# Mutating a nanobody against a bacterial alcohol dehydrogenase-like domain

The target was a bacterial alcohol dehydrogenase-like C-terminal domain-containing protein.

Target sequence: MGQIHIMLAKKYGAKVIGADKVPFRLEKAMEFGADSVIDISREDLADAVSRLTDGGMADIVVVGPGDIKAMSQGISCAARAGKVLFFTPAGPDDILQLRPHDIYFRDINIITSYSCGPDDTKAALDLISEGSVDARRLITHRFPLEKTFEAFSLTAKAEDSLKVVVIF

Starting nanobody, numbered sequentially along the chain: EVQLVESGGGLVQAGGSLGLSCSASGLTFSEYTMGWYRQAPGKQREFVARITEDGKTDYADTVKGRFTISRDNAKNTVYLQMNSLKPEDTAVYYCSSLKVGQWRYWGQGTLVTVSS

Predicted starting complex, target first:
């Protein structure tokens, strides 16, 4: 699923940073179009994103794992008015600690893929009626991200490219 | 300033061969993974081949056995030898350089046209 996130972000013209602790997955991220990769076993992700973006941070952060550490890292990488997307649920007893003051004054939006709208559900059902189980998986993960890119494009900044971090 | 400059593109008949090269400047070449990508008209850019700083290679399935990537660190140059060319290999070929923790660099591209 991480490869689809990178490819989709590149389709919308973003600069993409892939982040993982596994070197083979970093190589695959570059193969799929990432503009940079960060080995999070060797350096702090937020510090690396700050360095690469000259302090601007990421407009969109895609958190692939249902891991509280990855979610916390993703929030720390978001720019002002940035969006952080959670695509895999954490365990039912997991707790993510947040400082609401920081979220408020940075204007950060946290979005989950489980909360697909009625239109996304109908589109998925139509594709399943055509007999494609793989389409269900793609639609569930693809539509929330596409909607985020479309919304961001409608409020387009004067500058040219979005910065997207994808955490594996 | 980092610059990657591709050369060797041109028109070639199907079944023929062509060698591409990419000269790098402004970076410590031996520390970078080098790669080749291609973009056909109306398509997204796709991976072709890569060679790590220590010489490990990897290829897209569509070119395995036909294409060979190599590097010469003394000349700051990466090569792509393309054999048994097909019309489907027609694309602009881009050189790329990568080091973990840094932005990737791209060349300007060189056009390869394979006629049937």
């Amino acid at each position: 699923m991480g490869q689809i996130h990178i490819m989709l972000a590149k389709k919308y013209g973003a600069k993409v940073i892939g982040a993982d602790k596994v070197p083979f997955r970093l190589e695959k991220a570059m193969e799929f179009g990432a503009d940079s990769v960060i080995d999070i076993s060797r350096e702090d992700l937020a510090d690396a994103v700050s360095r690469l973006t000259d302090g601007g941070m990421a407009d969109i952060v895609v958190v692939g794992p249902g891991d509280i550490k990855a979610m916390s890292q993703g929030i720390s990488c978001a720019a002002r008015a940035g969006k952080v997307l959670f695509f895999t649920p954490a365990g039912p007893d997991d707790i993510l600690q947040l400082r609401p003051h920081d979220i408020y004054f940075r204007d950060i939006n946290i979005i989950t893929s489980y909360s697909c709208g009625p239109d996304d559900t109908k589109a998925a059902l139509d594709l399943i009626s055509e007999g494609s189980v793989d389409a269900r998986r793609l639609i569930t993960h693809r539509f929330p991200l596409e909607k985020t890119f479309e919304a961001f494009s409608l409020t387009a900044k004067a500058e040219d490219s979005l910065k997207v971090v994808v955490i594996f | 300033e980092v610059q990657l400059v591709e050369s060797g593109g041109g028109l070639v008949q199907a079944g023929g061969s062509l060698g591409l090269s990419c000269s790098a400047s402004g970076l410590t070449f031996s520390e970078y993974t080098m790669g080749w990508y291609r973009q056909a008209p109306g398509k997204q850019r796709e991976f072709v081949a890569r060679i790590t700083e220590d010489g490990k290679t990897d290829y897209a399935d569509t070119v395995k056995g036909r294409f060979t990537i190599s590097r010469d660190n003394a000349k700051n140059t990466v090569y792509l030898q393309m054999n048994s060319l097909k019309p489907e290999d027609t694309a602009v070929y881009y050189c790329s350089s990568l080091k973990v923790g840094q932005w990737r660099y791209w060349g300007q591209g060189t056009l390869v046209t394979v006629s049937s």

All structures and effects on binding described here were computed, and none has been tested experimentally.

## L98A

With L98A, the predicted affinity of the nanobody for the target rose. Leu98, in CDR3, had rested against Met30 of a target helix, whereas alanine only grazed it. Less contact was better here, perhaps because the leucine had crowded the interface. This candidate became the template.

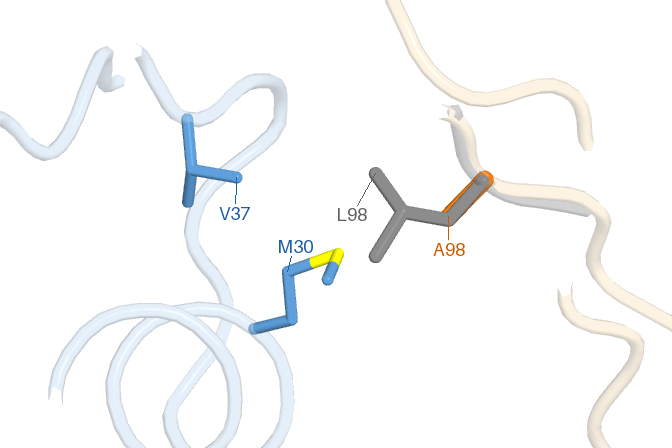
L98A beside target Met30 and Val37, with the old side chain in gray, the new one in orange and target residues in blue. Dashes in these pictures mark polar contacts in a single prediction; some don't hold up in repeat predictions, and the text doesn't count them.

## V100I

V100I was essentially neutral for predicted binding. Val100 of CDR3 lay against Val37 and Ile38 on a target strand, and isoleucine kept only the Val37 contact. The extra carbon apparently bought nothing, so the template kept valine.

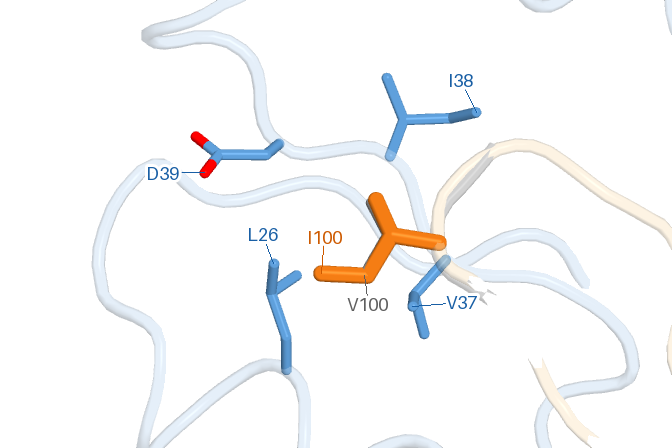
V100I with target Leu26, Val37, Ile38 and Asp39.

## W103I/R104N

The candidate carrying W103I/R104N was predicted to bind far more loosely than the template. In CDR3, Trp103 had lain across target Lys15, Ile17, Asp35, Ser36 and Leu52 and hydrogen-bonded to the Leu52 backbone. Its neighbor Arg104 had bonded to the backbone of target Met30, Ala34 and Asp35. With both shortened, no reliable complex could be modeled, and the damage could not be apportioned between them.

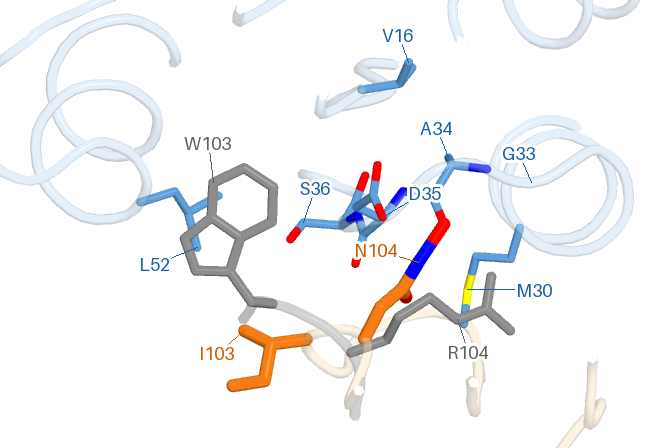
W103I/R104N with target Met30, Ala34, Asp35, Ser36 and Leu52.

## R50F/G101E

The computed effect of R50F/G101E on binding was a reduction. Arg50 of CDR2 had formed salt bridges with Glu27 and Glu31 on the target helix; phenylalanine offered only packing against Met30 and Glu31. In CDR3, Glu101 kept the glycine's main-chain bond to target Val37, but lost the one to Arg51 and brought its negative charge close to Glu43. Either change could have hurt, and a new salt bridge from binder Asp58 to target Lys28 did not compensate.

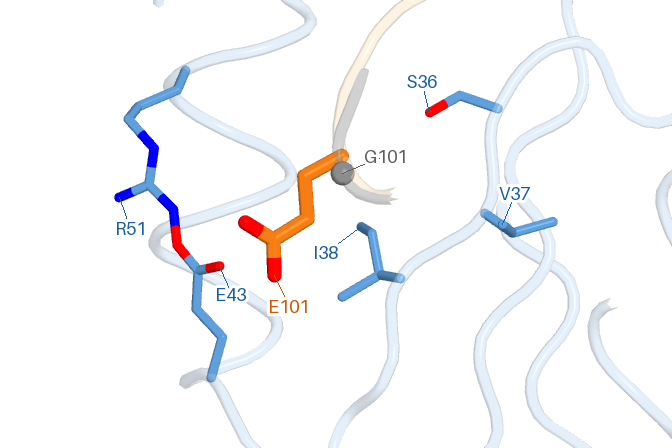
G101E with target Val37, Ile38, Glu43 and Arg51.

## W103G

By prediction, W103G left the nanobody binding far less tightly. Removing the indole took away its broad contact with the target, from Lys15 and Ile17 across to Leu52, and no dependable binding mode emerged. As a single mutation, this marked Trp103 as a likely anchor.

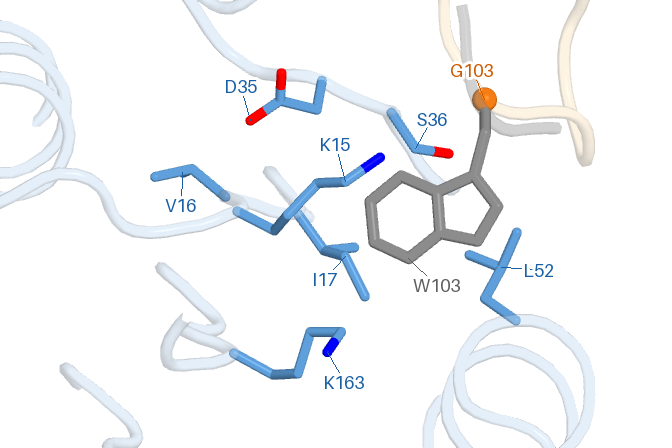
W103G laid onto the template's pose, with target Lys15, Ile17, Asp35, Ser36 and Leu52.

## G101S/Q102E

G101S/Q102E improved predicted binding. Ser101 preserved the main-chain hydrogen bonds to target Val37 and Arg51 and added a bond to Glu43, whose carboxylate is a natural partner for a hydroxyl. Next along CDR3, Glu102 made the same backbone bond to target Ser36 as glutamine had. The serine thus offered the visible explanation, though this pair alone could not establish it. Both mutations entered the template.

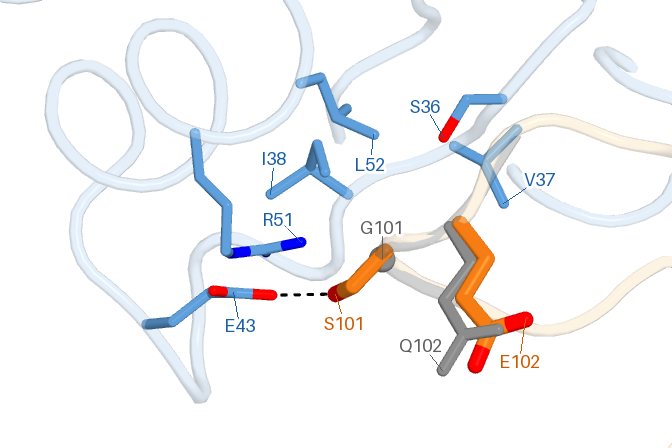
G101S/Q102E with target Ser36, Val37, Glu43 and Arg51.

## V100A/W103P

With V100A/W103P, predicted affinity fell steeply, and the nanobody could not be placed on the target with any certainty. Alanine trimmed the side chain that had touched target Val37, while proline removed the indole and constrained the CDR3 backbone. Given the W103G result, losing tryptophan was probably enough, so little could be learned about Ala100.

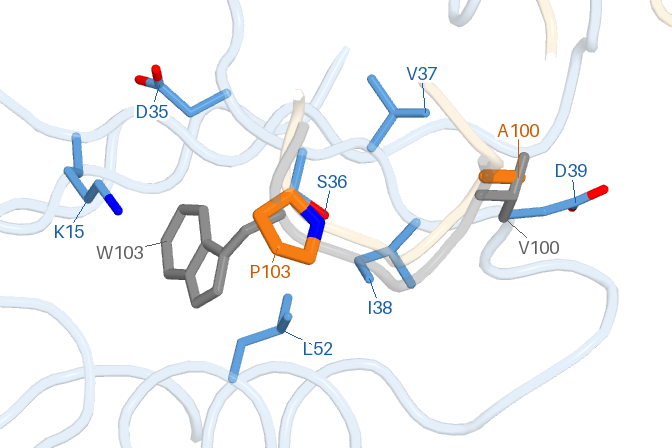
V100A/W103P laid onto the template's pose, with target Lys15, Asp35, Ser36, Val37 and Leu52.

## S101V

S101V was strongly unfavorable for modeled binding. Valine retained the main-chain bond to target Val37 and gained contacts with Ile38, Ala48 and Leu52, but the hydrogen bonds to Glu43 and Arg51 disappeared. Glycine had served here without a hydroxyl, so the branched side chain itself was probably at fault, perhaps pushing the loop away from Arg51.

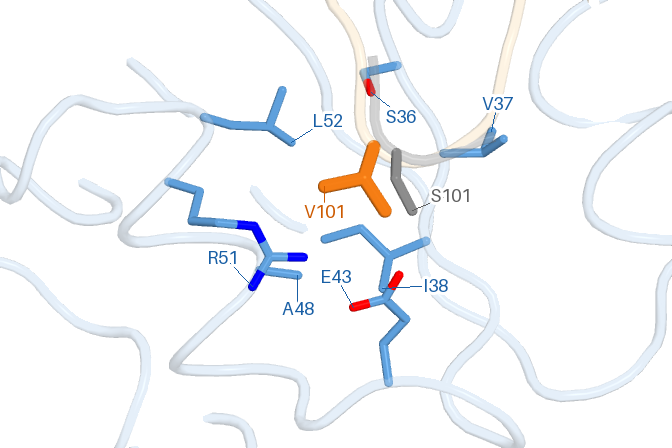
S101V with target Val37, Ile38, Glu43, Ala48, Arg51 and Leu52.

## T52Y/A98F

T52Y/A98F gave a looser predicted binder than the template. Thr52 of CDR2 had made no consistent contact, whereas tyrosine leaned on target Glu27 and hydrogen-bonded to it. Phe98 reached both Met30 and Val37 of the target. Meanwhile, the binder's framework Tyr37 lost its bond to the Met30 backbone and its contact with Glu31, and binder Asp58 now lay near the like-charged Glu27 instead of Glu31. The added bulk seemingly shifted the nanobody on the helix, although either ring could have been responsible.

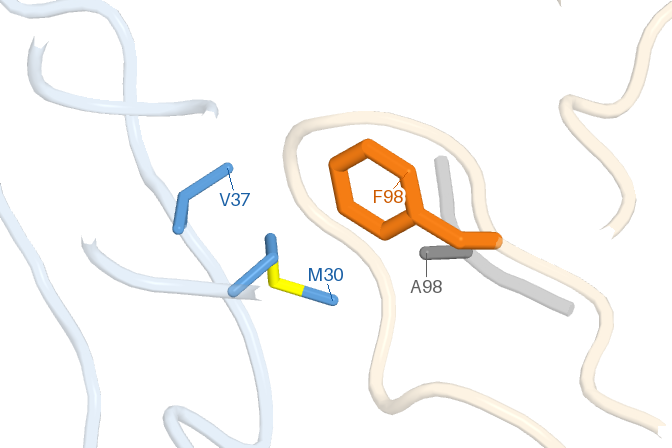
A98F with target Met30 and Val37.

## D58K/V100I

Judged against the template, D58K/V100I brought an improvement in predicted binding. Asp58 of CDR2 had sat close to target Glu31, and lysine turned that repulsion into a salt bridge. In exchange, it approached the like-charged Lys28, and binder Arg50 gave up its own bridge to Glu31. Ile100 touched target Asp39 as well as Val37. Since V100I alone had been neutral in an earlier template, the charge reversal was the likelier source of the gain. Both were carried forward.

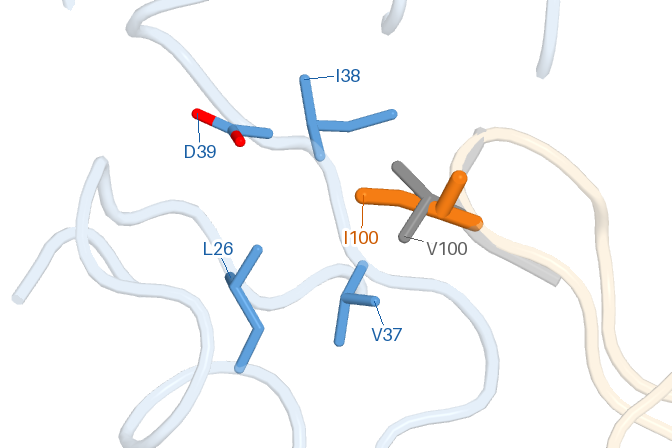
V100I with target Leu26, Val37, Ile38 and Asp39.

## A98G/E102D

In the model, A98G/E102D left the nanobody binding less tightly. Gly98 still just brushed target Met30, and Asp102 kept the backbone bond to Ser36, so the contacts did not explain the loss. Glycine may have loosened CDR3, or aspartate may have suited its conformation less well.

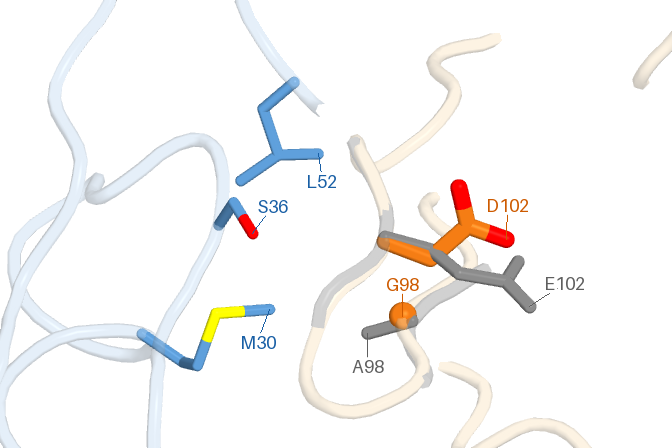
A98G/E102D with target Met30, Ser36 and Leu52.

## E102Q

E102Q had no appreciable effect on predicted binding. Both residues bonded to target Ser36 through the backbone, so the charge seemed to matter little. This reversion also pointed to Ser101 as the useful half of G101S/Q102E. The template retained glutamate.

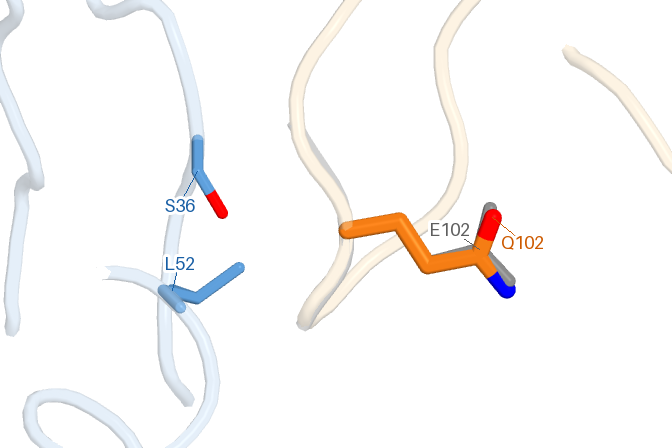
E102Q with target Ser36 and Leu52.

## S101G/E102G

With S101G/E102G, computed affinity dropped. The main-chain bonds to target Ser36, Val37 and Arg51 survived, but the bond to Glu43 left with the hydroxyl, and binder Ile100 lost touch with Val37 and Asp39. Consecutive glycines may also have made the loop too flexible.

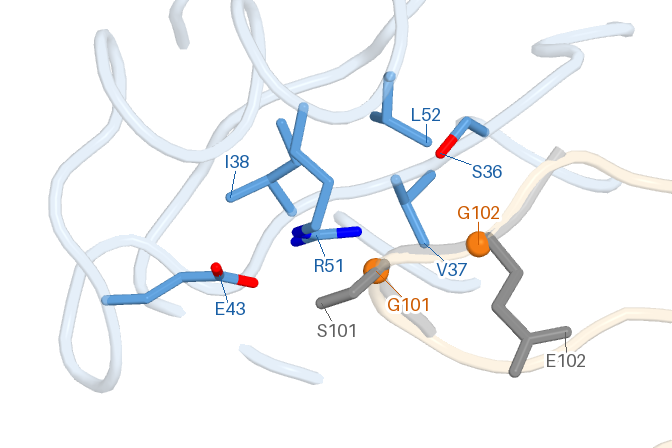
S101G/E102G with target Ser36, Val37, Glu43 and Arg51.

## K58D/E102T

K58D/E102T was predicted to be unfavorable for binding. Asp58 again faced target Glu31 with a like charge, although binder Arg50 recovered its salt bridge there. Thr102 kept the backbone bond to target Ser36, while binder Arg104 lost its bond to Ala34. The result fitted a preference for lysine at 58, but threonine could have contributed.

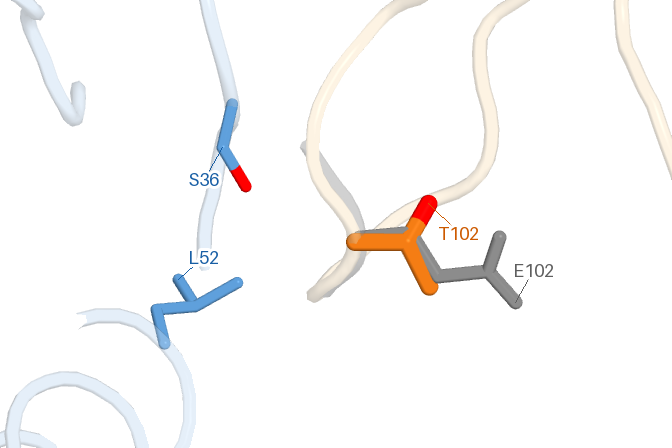
E102T with target Ser36 and Leu52.

## S101Y/E102D

The S101Y/E102D candidate was a much looser binder than the template in the prediction. Tyr101 lay against target Ile38 and Glu43 and bonded to the Asp39 backbone, but gave up the hydrogen bonds to Glu43 and Arg51. Asp102 preserved the bond to target Ser36. The loss of those bonds echoed S101V and suggested too much bulk at 101, though the aspartate's share remained unknown.

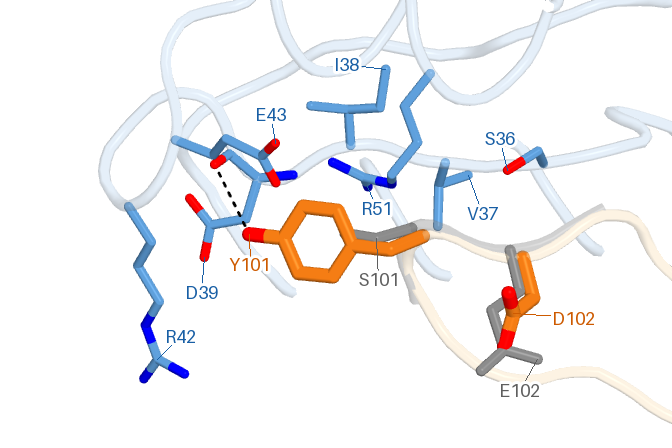
S101Y/E102D with target Ser36, Val37, Ile38, Asp39, Glu43 and Arg51.

## A98P

The modeled effect of A98P on binding was a large reduction. Proline made fuller contact with target Met30 than alanine had, while binder Ile100 lost its contact with Asp39. With its constrained ring and no amide hydrogen, proline plausibly distorted the base of CDR3.

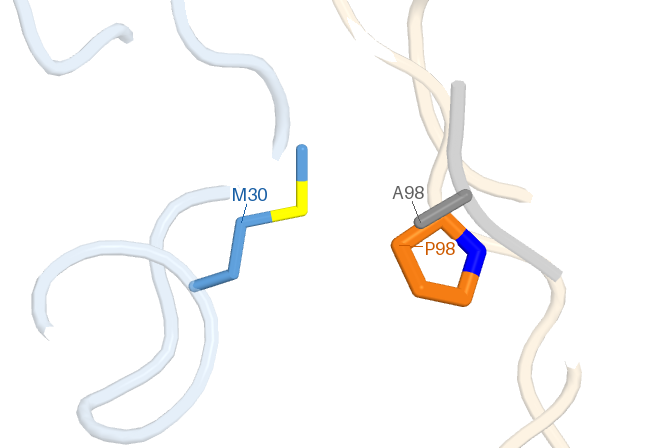
A98P with target Met30.

## R104F

R104F was expected to leave the nanobody binding much less tightly. Phenylalanine kept the main-chain bond to target Asp35 and spread across Met30 and the stretch from Ala34 to Val37. It could not, however, replace arginine's hydrogen bonds to the backbone of Met30 and Ala34, where the helix gives way to a loop. Contacts gained elsewhere, including binder Trp103 with target Lys163, did not compensate. This site apparently needed hydrogen-bond donors more than nonpolar surface.

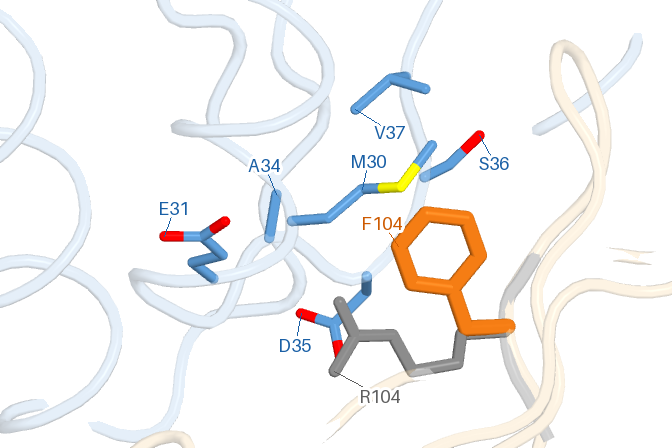
R104F with target Met30, Glu31, Ala34, Asp35, Ser36 and Val37.

## K58H/S101I

K58H/S101I greatly weakened predicted binding. His58 made a hydrogen bond to target Glu31 in place of lysine's salt bridge, and binder Arg50 resumed pairing with that glutamate. Ile101 pressed against target Ile38, Glu43, Ala48 and Leu52, but lost the hydrogen bonds to Glu43 and Arg51. The resemblance to S101V made isoleucine the main suspect, without clearing histidine.

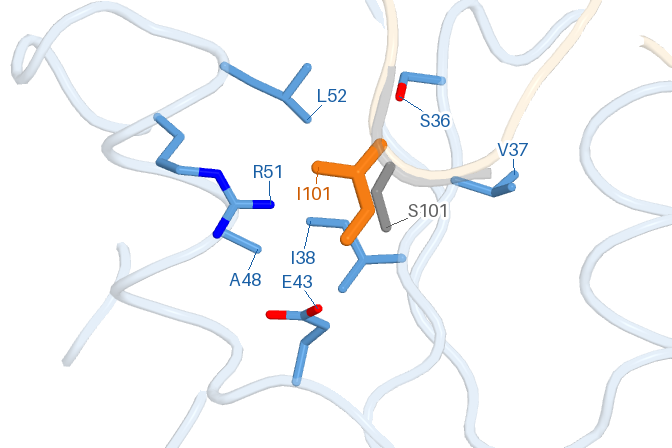
S101I with target Val37, Ile38, Glu43, Ala48, Arg51 and Leu52.

## The resulting design

The best design carried D58K/L98A/V100I/G101S/Q102E. It was predicted to bind far better than the starting nanobody, with a confidently modeled interface.

Final sequence: EVQLVESGGGLVQAGGSLGLSCSASGLTFSEYTMGWYRQAPGKQREFVARITEDGKTKYADTVKGRFTISRDNAKNTVYLQMNSLKPEDTAVYYCSSAKISEWRYWGQGTLVTVSS

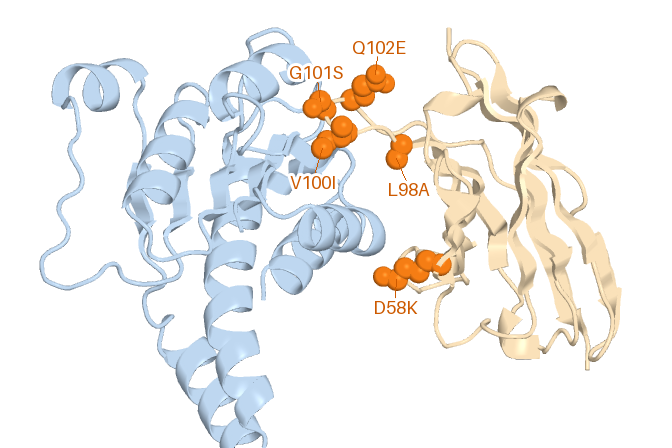
The final complex, with the target in pale blue, the nanobody in pale orange and side chains that differ from the start as orange spheres.

## What this target wants from a binder

The predictions favor a CDR3 that runs along target Asp35 to Val37, held by main-chain hydrogen bonds and anchored by two large side chains. Trp103 covers the patch around target Lys15, Ile17 and Leu52, and Arg104 donates hydrogen bonds to the backbone of target Met30 and Ala34. Every candidate that replaced either fared far worse.

Elsewhere in CDR3, they favor small residues at 98 and 101. Alanine did best at 98, ahead of leucine and far ahead of proline; glycine and phenylalanine appeared only in unsuccessful pairs. Serine at 101 reached target Glu43 while preserving the bond to Arg51, which every larger residue lost. Valine or isoleucine served at 100, and glutamate or glutamine at 102, where aspartate, threonine and glycine were likewise seen only in unsuccessful pairs.

Against the target helix, the models favor positive charge in CDR2, with Arg50 paired to Glu27 and Lys58 to Glu31, supported by the binder's framework Tyr37 and Phe47. They argue against placing acidic side chains beside target Glu31 or Glu43, and against trading hydrogen bonds for bulk, which repeatedly added contacts while lowering predicted affinity.